# Side-chain changes in a minibinder against a Brevibacterium ImmA/IrrE peptidase

The target was an ImmA/IrrE family metallo-endopeptidase from Brevibacterium: MSVFPHPWKALRELDTVAVSWRDDLPPPVHAVTNGRNIIWMAKNLLQVERRCALQHELIHLEYGDVCRQDSRTEAQVRQITAERLIPTRLLFRAWKAALSIEEWAESLWVTPAVLHDRLDNLSPDEQRTVEQLKASARERGAD

The starting design was a 65-residue minibinder: MEIQELGNLNLFVHVPGKEELRDKVAEVVKEAKKTGNLIKEIEKLDEKDQEFAYKLLKILAEEEQ

Here is the predicted structure of the unmutated complex.
Amino acid sequence: MSVFPHPWKALRELDTVAVSWRDDLPPPVHAVTNGRNIIWMAKNLLQVERRCALQHELIHLEYGDVCRQDSRTEAQVRQITAERLIPTRLLFRAWKAALSIEEWAESLWVTPAVLHDRLDNLSPDEQRTVEQLKASARERGAD
Amino acid sequence: MEIQELGNLNLFVHVPGKEELRDKVAEVVKEAKKTGNLIKEIEKLDEKDQEFAYKLLKILAEEEQ
Repeated sequence: MSVFPHPWKALRELDTVAVSWRDDLPPPVHAVTNGRNIIWMAKNLLQVERRCALQHELIHLEYGDVCRQDSRTEAQVRQITAERLIPTRLLFRAWKAALSIEEWAESLWVTPAVLHDRLDNLSPDEQRTVEQLKASARERGAD
Repeated sequence: MEIQELGNLNLFVHVPGKEELRDKVAEVVKEAKKTGNLIKEIEKLDEKDQEFAYKLLKILAEEEQ
């Protein structure tokens, strides 16, 4: 039986990090961290949204004081978040040519945004595998 | 007060699909660190973005105590 990544276990292993559950974060904010010891999490998220938001802020915390606040760093955090939540062993297990992005993301227990980030940053070997799977599924080239 | 308006304010805001809003808050924080005046930098935003920034920073300040 496959084991999904467990960001809540990773949080528990950080002795010095607290989560503050808020109903007053301004929309559309899912979560915020100060990069040191607190994650503020919106209460009104779906469970899958909380799971993805938690992983995102945990990556900021892993970088600590060296985590920059610019857009390039944020893009890197999104990439790492997606890789942590969707390791290669799970990515292709759920892939089918007929699935929508929404259905594929649901099977991986992530939001569609996280799946998009994962697909945008495949390794060369993963890119090759995706293209082979697409080619095999179509055979005619008429999609 | 553990967080000064200036020296150690860091905010990493997760706003899926609204990265321009995250970037605006990050820029406010960056400039406030340089100028020493968070309120003045927030006031440079348009009115709705000011309200967003105030709400967010107020919550963070209350929790840091």

All structures and binding changes described here were predicted by computer, and none was measured.

At the centre of the site, binder residues 12 to 14 formed a strand whose backbone hydrogen-bonded to that of target His30, Ala31 and Thr33. The binder's third helix covered a largely nonpolar surface that included target Pro26, Val29, Val32 and Trp40, while its first helix faced the charged target residues Glu74 and Arg78.

Each round mutated the current lead, meaning the best design so far, and was judged against it. Mutations always refer to the binder.

## Round 1: Phe52→Glu

With Phe52→Glu, the binder was expected to bind far less tightly than the starting design. Phe52, in the third helix, had rested against target Pro26 and Val29. The variant could not be placed reliably, but a charged carboxylate was probably a poor partner for those nonpolar side chains.

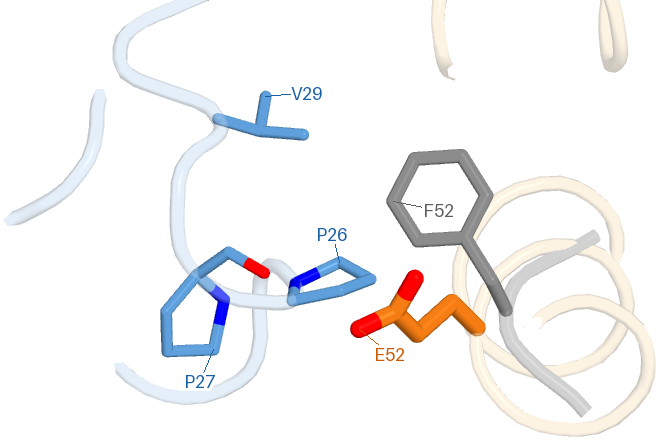
Phe52→Glu is shown near target Pro26, Pro27 and Val29, with the old side chain gray, the new one orange and target residues blue. Here and below, any dashes link polar atoms that lie close in one sampled model; the text follows the consensus of the predictions, so the two can differ.

## Round 2: Arg22→Leu

In this binder, Arg22→Leu reduced predicted binding. Binder Arg22 had reached from the first helix to target Glu74, and its replacement left the binding geometry uncertain. Leucine may have suited this polar patch less well because its side chain offers neither charge nor hydrogen bonds.

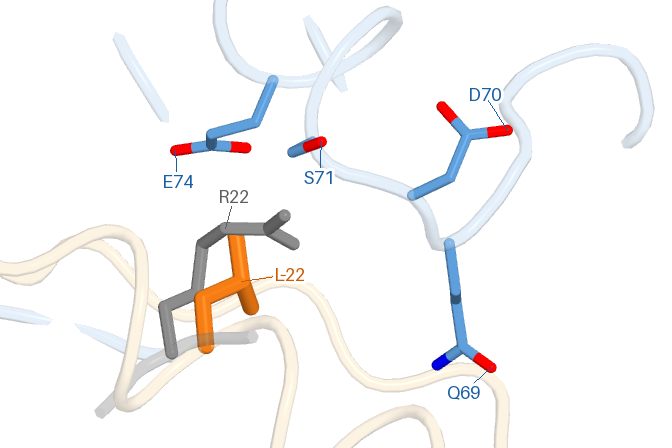
Arg22→Leu is shown with target Gln69, Asp70, Ser71 and Glu74.

## Round 3: Phe12→Ser

The modelled interface for Phe12→Ser was far worse than that of the starting design, still the current lead. Besides pairing its backbone with target Thr33, Phe12 had touched target Asn34, Gly35, His60, Cys67 and Gln69. No dependable complex emerged with serine, which was presumably too short to span that surface.

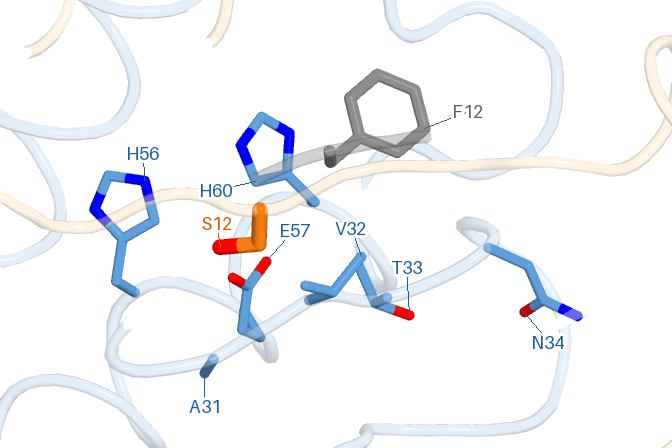
Phe12→Ser is overlaid on the earlier design's pose, near target Thr33, Asn34 and His60.

## Round 4: Leu60→Ile

The Leu60→Ile variant had higher predicted affinity and became the current lead. Both side chains sat in the third helix against target Val32 and Trp40, so the contacts alone did not explain the gain. Isoleucine branches closer to the backbone, which may have given a better fit.

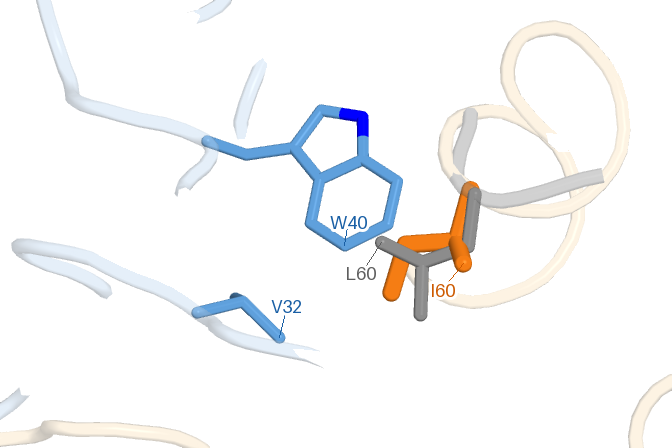
Leu60→Ile is shown beside target Val32 and Trp40.

## Round 5: Ile60→Ser

Ile60→Ser was predicted to lower affinity, and isoleucine stayed. Serine gave up the contacts with target Val32 and Trp40 and found no lasting partner. Binder Leu11 now touched target Val32, but apparently could not make up for the missing hydrophobic side chain.

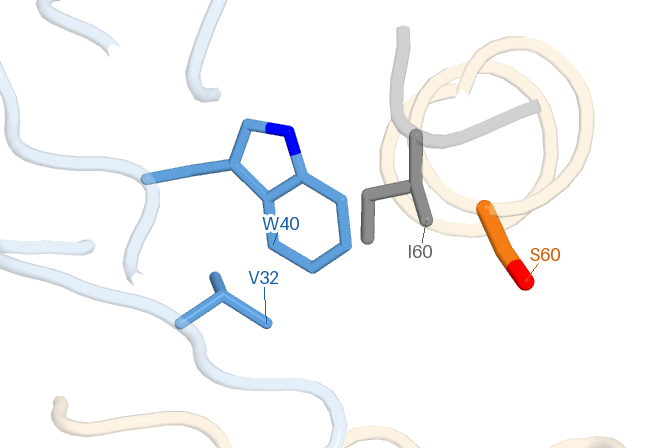
Ile60→Ser is shown beside target Val32 and Trp40.

## Round 6: Pro16→His

Owing to Pro16→His, the modelled complex weakened greatly. In the loop after the binder's strand, histidine kept proline's contact with target His30 and added a backbone hydrogen bond to target Pro28. Elsewhere, binder His14 gained contacts, while binder Leu21 lost its hold on target Pro28.

These shifts did not readily explain so large a loss. One possibility is that proline's ring, which restricts backbone rotation, had held the loop in a useful shape.

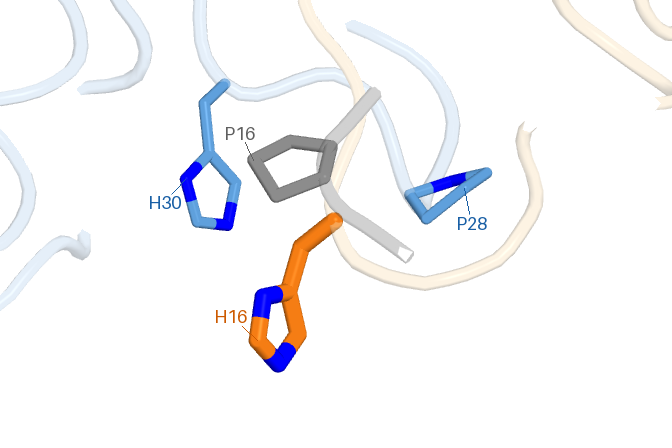
Pro16→His is shown with target Pro28 and His30.

## Round 7: Arg22→Tyr

With Arg22→Tyr, much looser binding was expected. Tyrosine still lay against target Glu74, as arginine had, but carried no positive charge to complement it. Together with the earlier leucine result, this suggested that simply occupying the space was not enough.

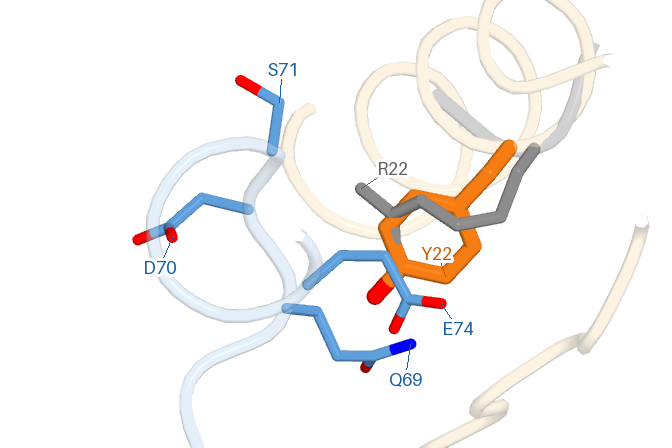
Arg22→Tyr is shown with target Gln69, Asp70, Ser71 and Glu74.

## Round 8: Val13→Arg + Leu56→Phe

Together, Val13→Arg + Leu56→Phe sharply reduced predicted binding. Val13 in the strand had nestled against target Val29 and Val32, and Leu56 in the third helix against target Pro26. The variant had no trustworthy placement. A charge among valines or a bulkier ring beside proline could each have been disruptive, and neither mutation was tried alone.

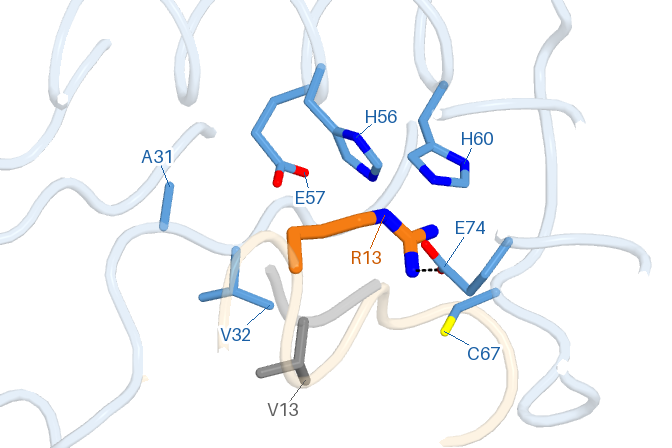
Val13→Arg is shown with target residues including Val32, His56, Glu57 and His60.

## Round 9: Phe12→Tyr + Ile59→Val

The computed interface for Phe12→Tyr + Ile59→Val was better than that of the current lead, and both mutations were carried forward. Tyrosine, a phenylalanine with an added hydroxyl, kept the old contacts and gained a hydrogen bond to the backbone of target Cys67. In the third helix, Val59 touched target Arg22, Asp24 and Leu25, as isoleucine had.

Binder Arg22 also gained a hydrogen bond to the backbone of target Gln69, and binder Glu63 reached target Ile38. The new bonds plausibly helped, but the credit could not be assigned to either mutation.

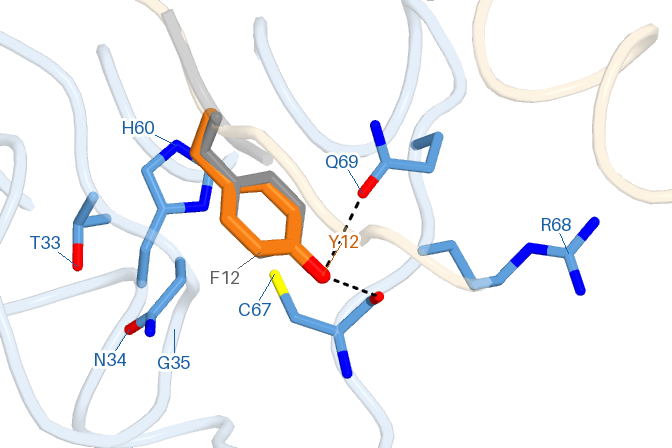
Phe12→Tyr is shown with target residues including Thr33, His60, Cys67 and Gln69.

## Round 10: Tyr12→Trp

Predicted affinity for the Tyr12→Trp variant was lower than for the current lead. Tryptophan covered the same target residues, but hydrogen-bonded to the backbone of target Arg68 in place of Cys67. Binder Arg22 also lost its bond to target Gln69, suggesting that the larger ring disturbed the fit along this target loop.

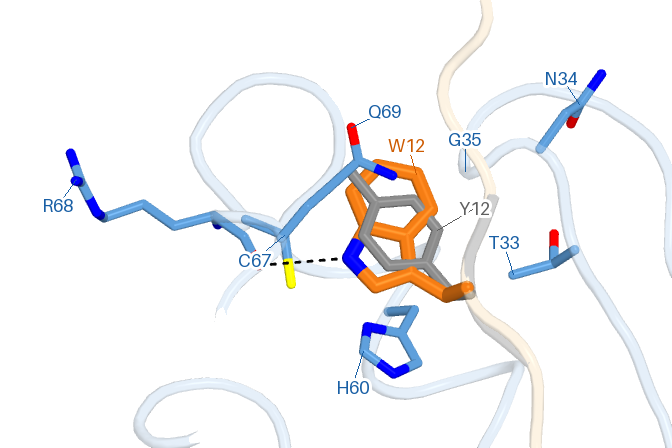
Tyr12→Trp is shown with target residues including His60, Cys67, Arg68 and Gln69.

## Round 11: Val29→Met

Val29→Met was predicted to enhance affinity, and this variant became the current lead. Binder Val29, in the first helix, had only grazed target Gln69, and methionine made no persistent contact with the target. Farther away, binder Glu63 gained a hydrogen bond to target Trp40, and binder Glu64 a salt bridge with target Arg36. The benefit was probably indirect, perhaps arising from how the binder's helices settled together.

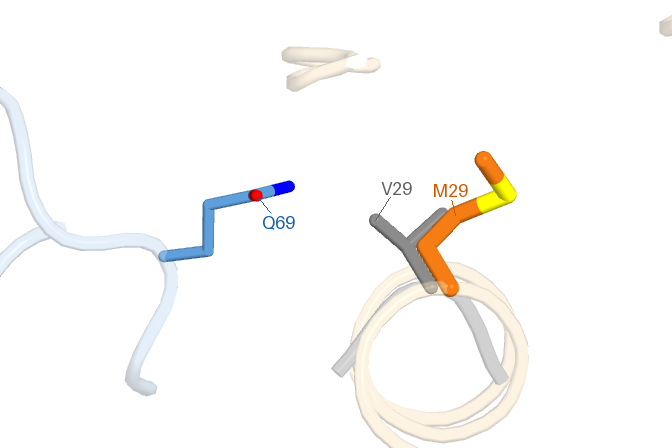
Val29→Met is shown with target Gln69.

## Round 12: Glu19→Tyr

As a result of Glu19→Tyr, the predicted complex weakened. Glu19, in the first helix, had formed a salt bridge with target Arg78 while lying near the like-charged target Glu74. Tyrosine held on to neither, and binder Arg22 lost its bond to target Gln69. The salt bridge seemed to have been worth more than the nearby repulsion cost.

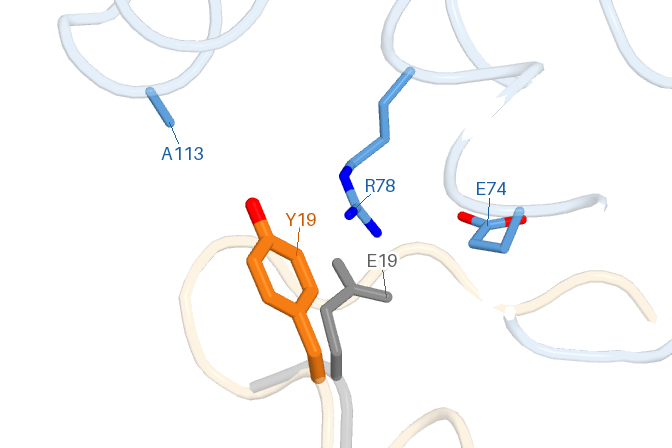
Glu19→Tyr is shown with target Glu74, Arg78 and Ala113.

## Round 13: Tyr12→Gln

With Tyr12→Gln, the binder was expected to bind about as tightly as before, and the current lead kept tyrosine. Glutamine lost the packing against target Asn34, Gly35, Cys67 and Gln69, yet still touched target Thr33 and His60 and hydrogen-bonded to the Cys67 backbone. Binder Asn10 also bonded to that backbone, and binder Ala26 met target Gln69.

An aromatic ring therefore appeared dispensable. Unlike serine, glutamine may have been long enough to compensate through polar contacts.

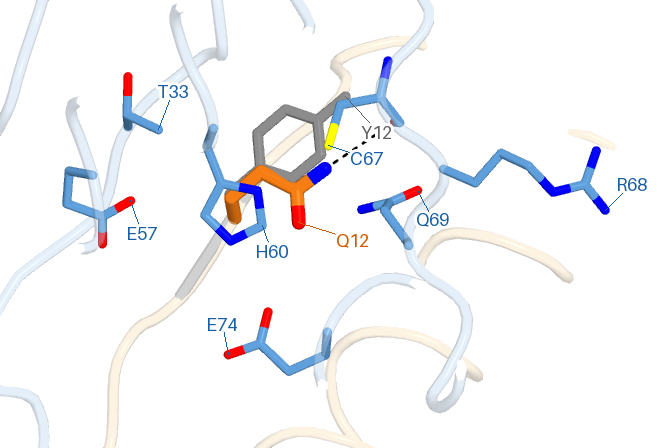
Tyr12→Gln is shown with target residues including Thr33, His60, Cys67 and Gln69.

## Round 14: Arg22→Leu + Glu63→Arg

In this binder, Arg22→Leu + Glu63→Arg greatly reduced computed binding. Leu22 still touched target Glu74 but lost the hydrogen bond to target Gln69. In the third helix, Arg63 remained against target Ile38 and Trp40, while forfeiting glutamate's hydrogen bonds to target Ser20 and Trp40 and its salt bridge with target Arg22.

Both mutations removed a complementary charge. Arg22→Leu alone had hurt an earlier design, so the share due to Glu63→Arg remained unclear.

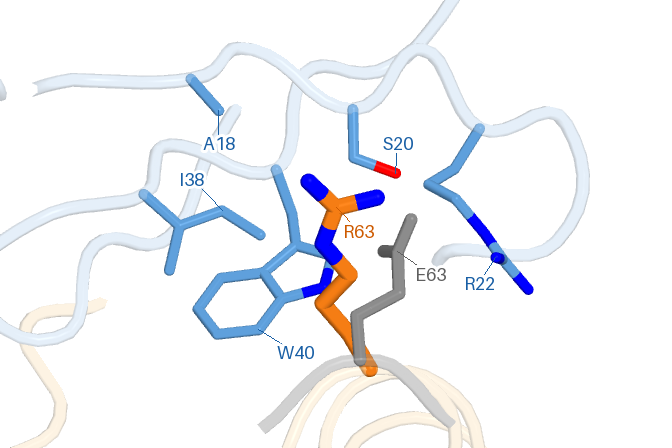
Glu63→Arg is shown with target residues including Ser20, Arg22, Ile38 and Trp40.

## Round 15: Leu11→Gln + His14→Lys

The predicted interface for Leu11→Gln + His14→Lys was far poorer than that of the current lead. Leu11, just before the strand, had hydrogen-bonded through its backbone to target Gln69. His14 had paired with the backbone of target His30 and Ala31 and leaned on target Ala53 and His56. The variant's position was too uncertain to show what replaced these contacts, or which mutation was responsible.

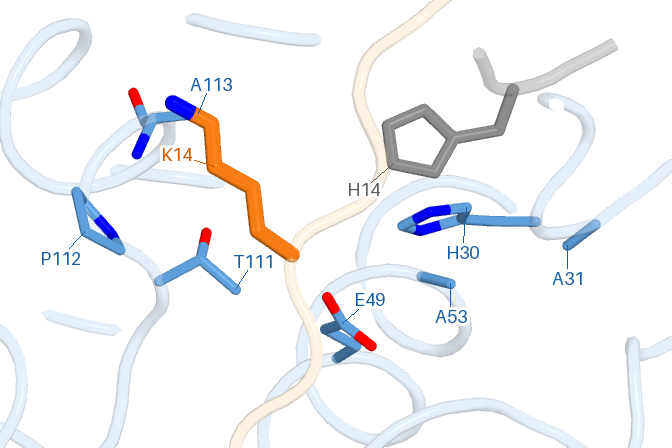
His14→Lys is overlaid on the earlier design's pose, near target His30, Ala31, Glu49 and Ala53.

## Round 16: Leu11→Gln

The Leu11→Gln variant had far lower predicted affinity than the current lead. Again no reliable arrangement emerged, so this mutation sufficed for a large loss and the effect of His14→Lys stayed unknown. Leucine's backbone bond to target Gln69 offered no explanation, since glutamine has the same backbone. Its nonpolar side chain may instead have supported the binder's fold near the strand.

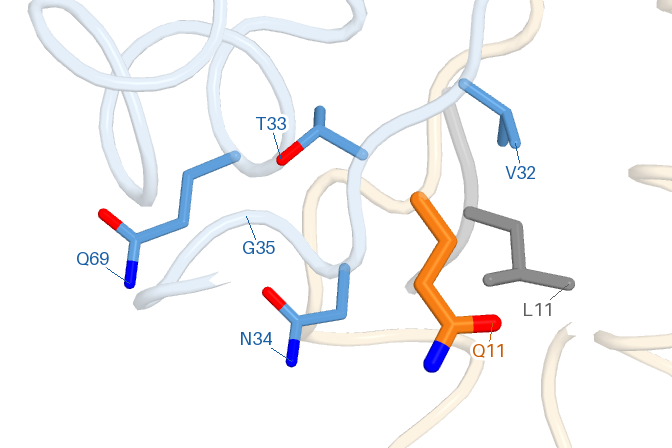
Leu11→Gln is shown with target residues including Val32, Thr33, Asn34 and Gln69.

## The final design: Phe12→Tyr + Val29→Met + Ile59→Val + Leu60→Ile

The best design of the series came from round 11 and was predicted to bind far better than the starting design.

Its sequence was: MEIQELGNLNLYVHVPGKEELRDKVAEVMKEAKKTGNLIKEIEKLDEKDQEFAYKLLKVIAEEEQ

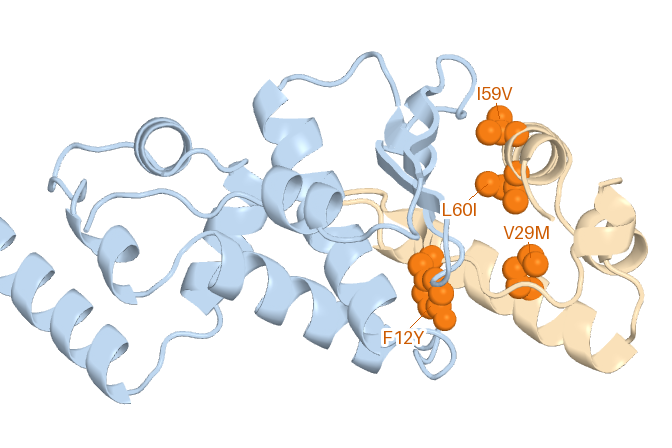
The final complex is shown with the target pale blue, the binder pale orange and the side chains that differ from the start as orange spheres.

## What this target wanted from a binder

The predictions favored a binder strand paired with target His30, Ala31 and Thr33. At binder position 12, tyrosine and glutamine served about equally, both reaching the backbone of target Cys67, whereas tiny serine and bulky tryptophan lost ground. Leu11 and Pro16 were worth keeping on either side of the strand. Val13 and His14 made central contacts, although neither was changed alone.

In the third helix, the predictions favored nonpolar side chains, with Phe52 against target Pro26 and Val29, and Ile60 against target Val32 and Trp40. The charged or small polar replacements tried there fared worse. Binder Val59 was supported only as part of a pair, and Met29 in the first helix seemed to help indirectly.

Around this core, the predictions favored complementary charges, with binder Glu19 facing target Arg78, binder Arg22 facing target Glu74 and, less certainly, binder Glu63 facing target Arg22. They argued against trading the first two for uncharged side chains, even when the replacement still touched the target.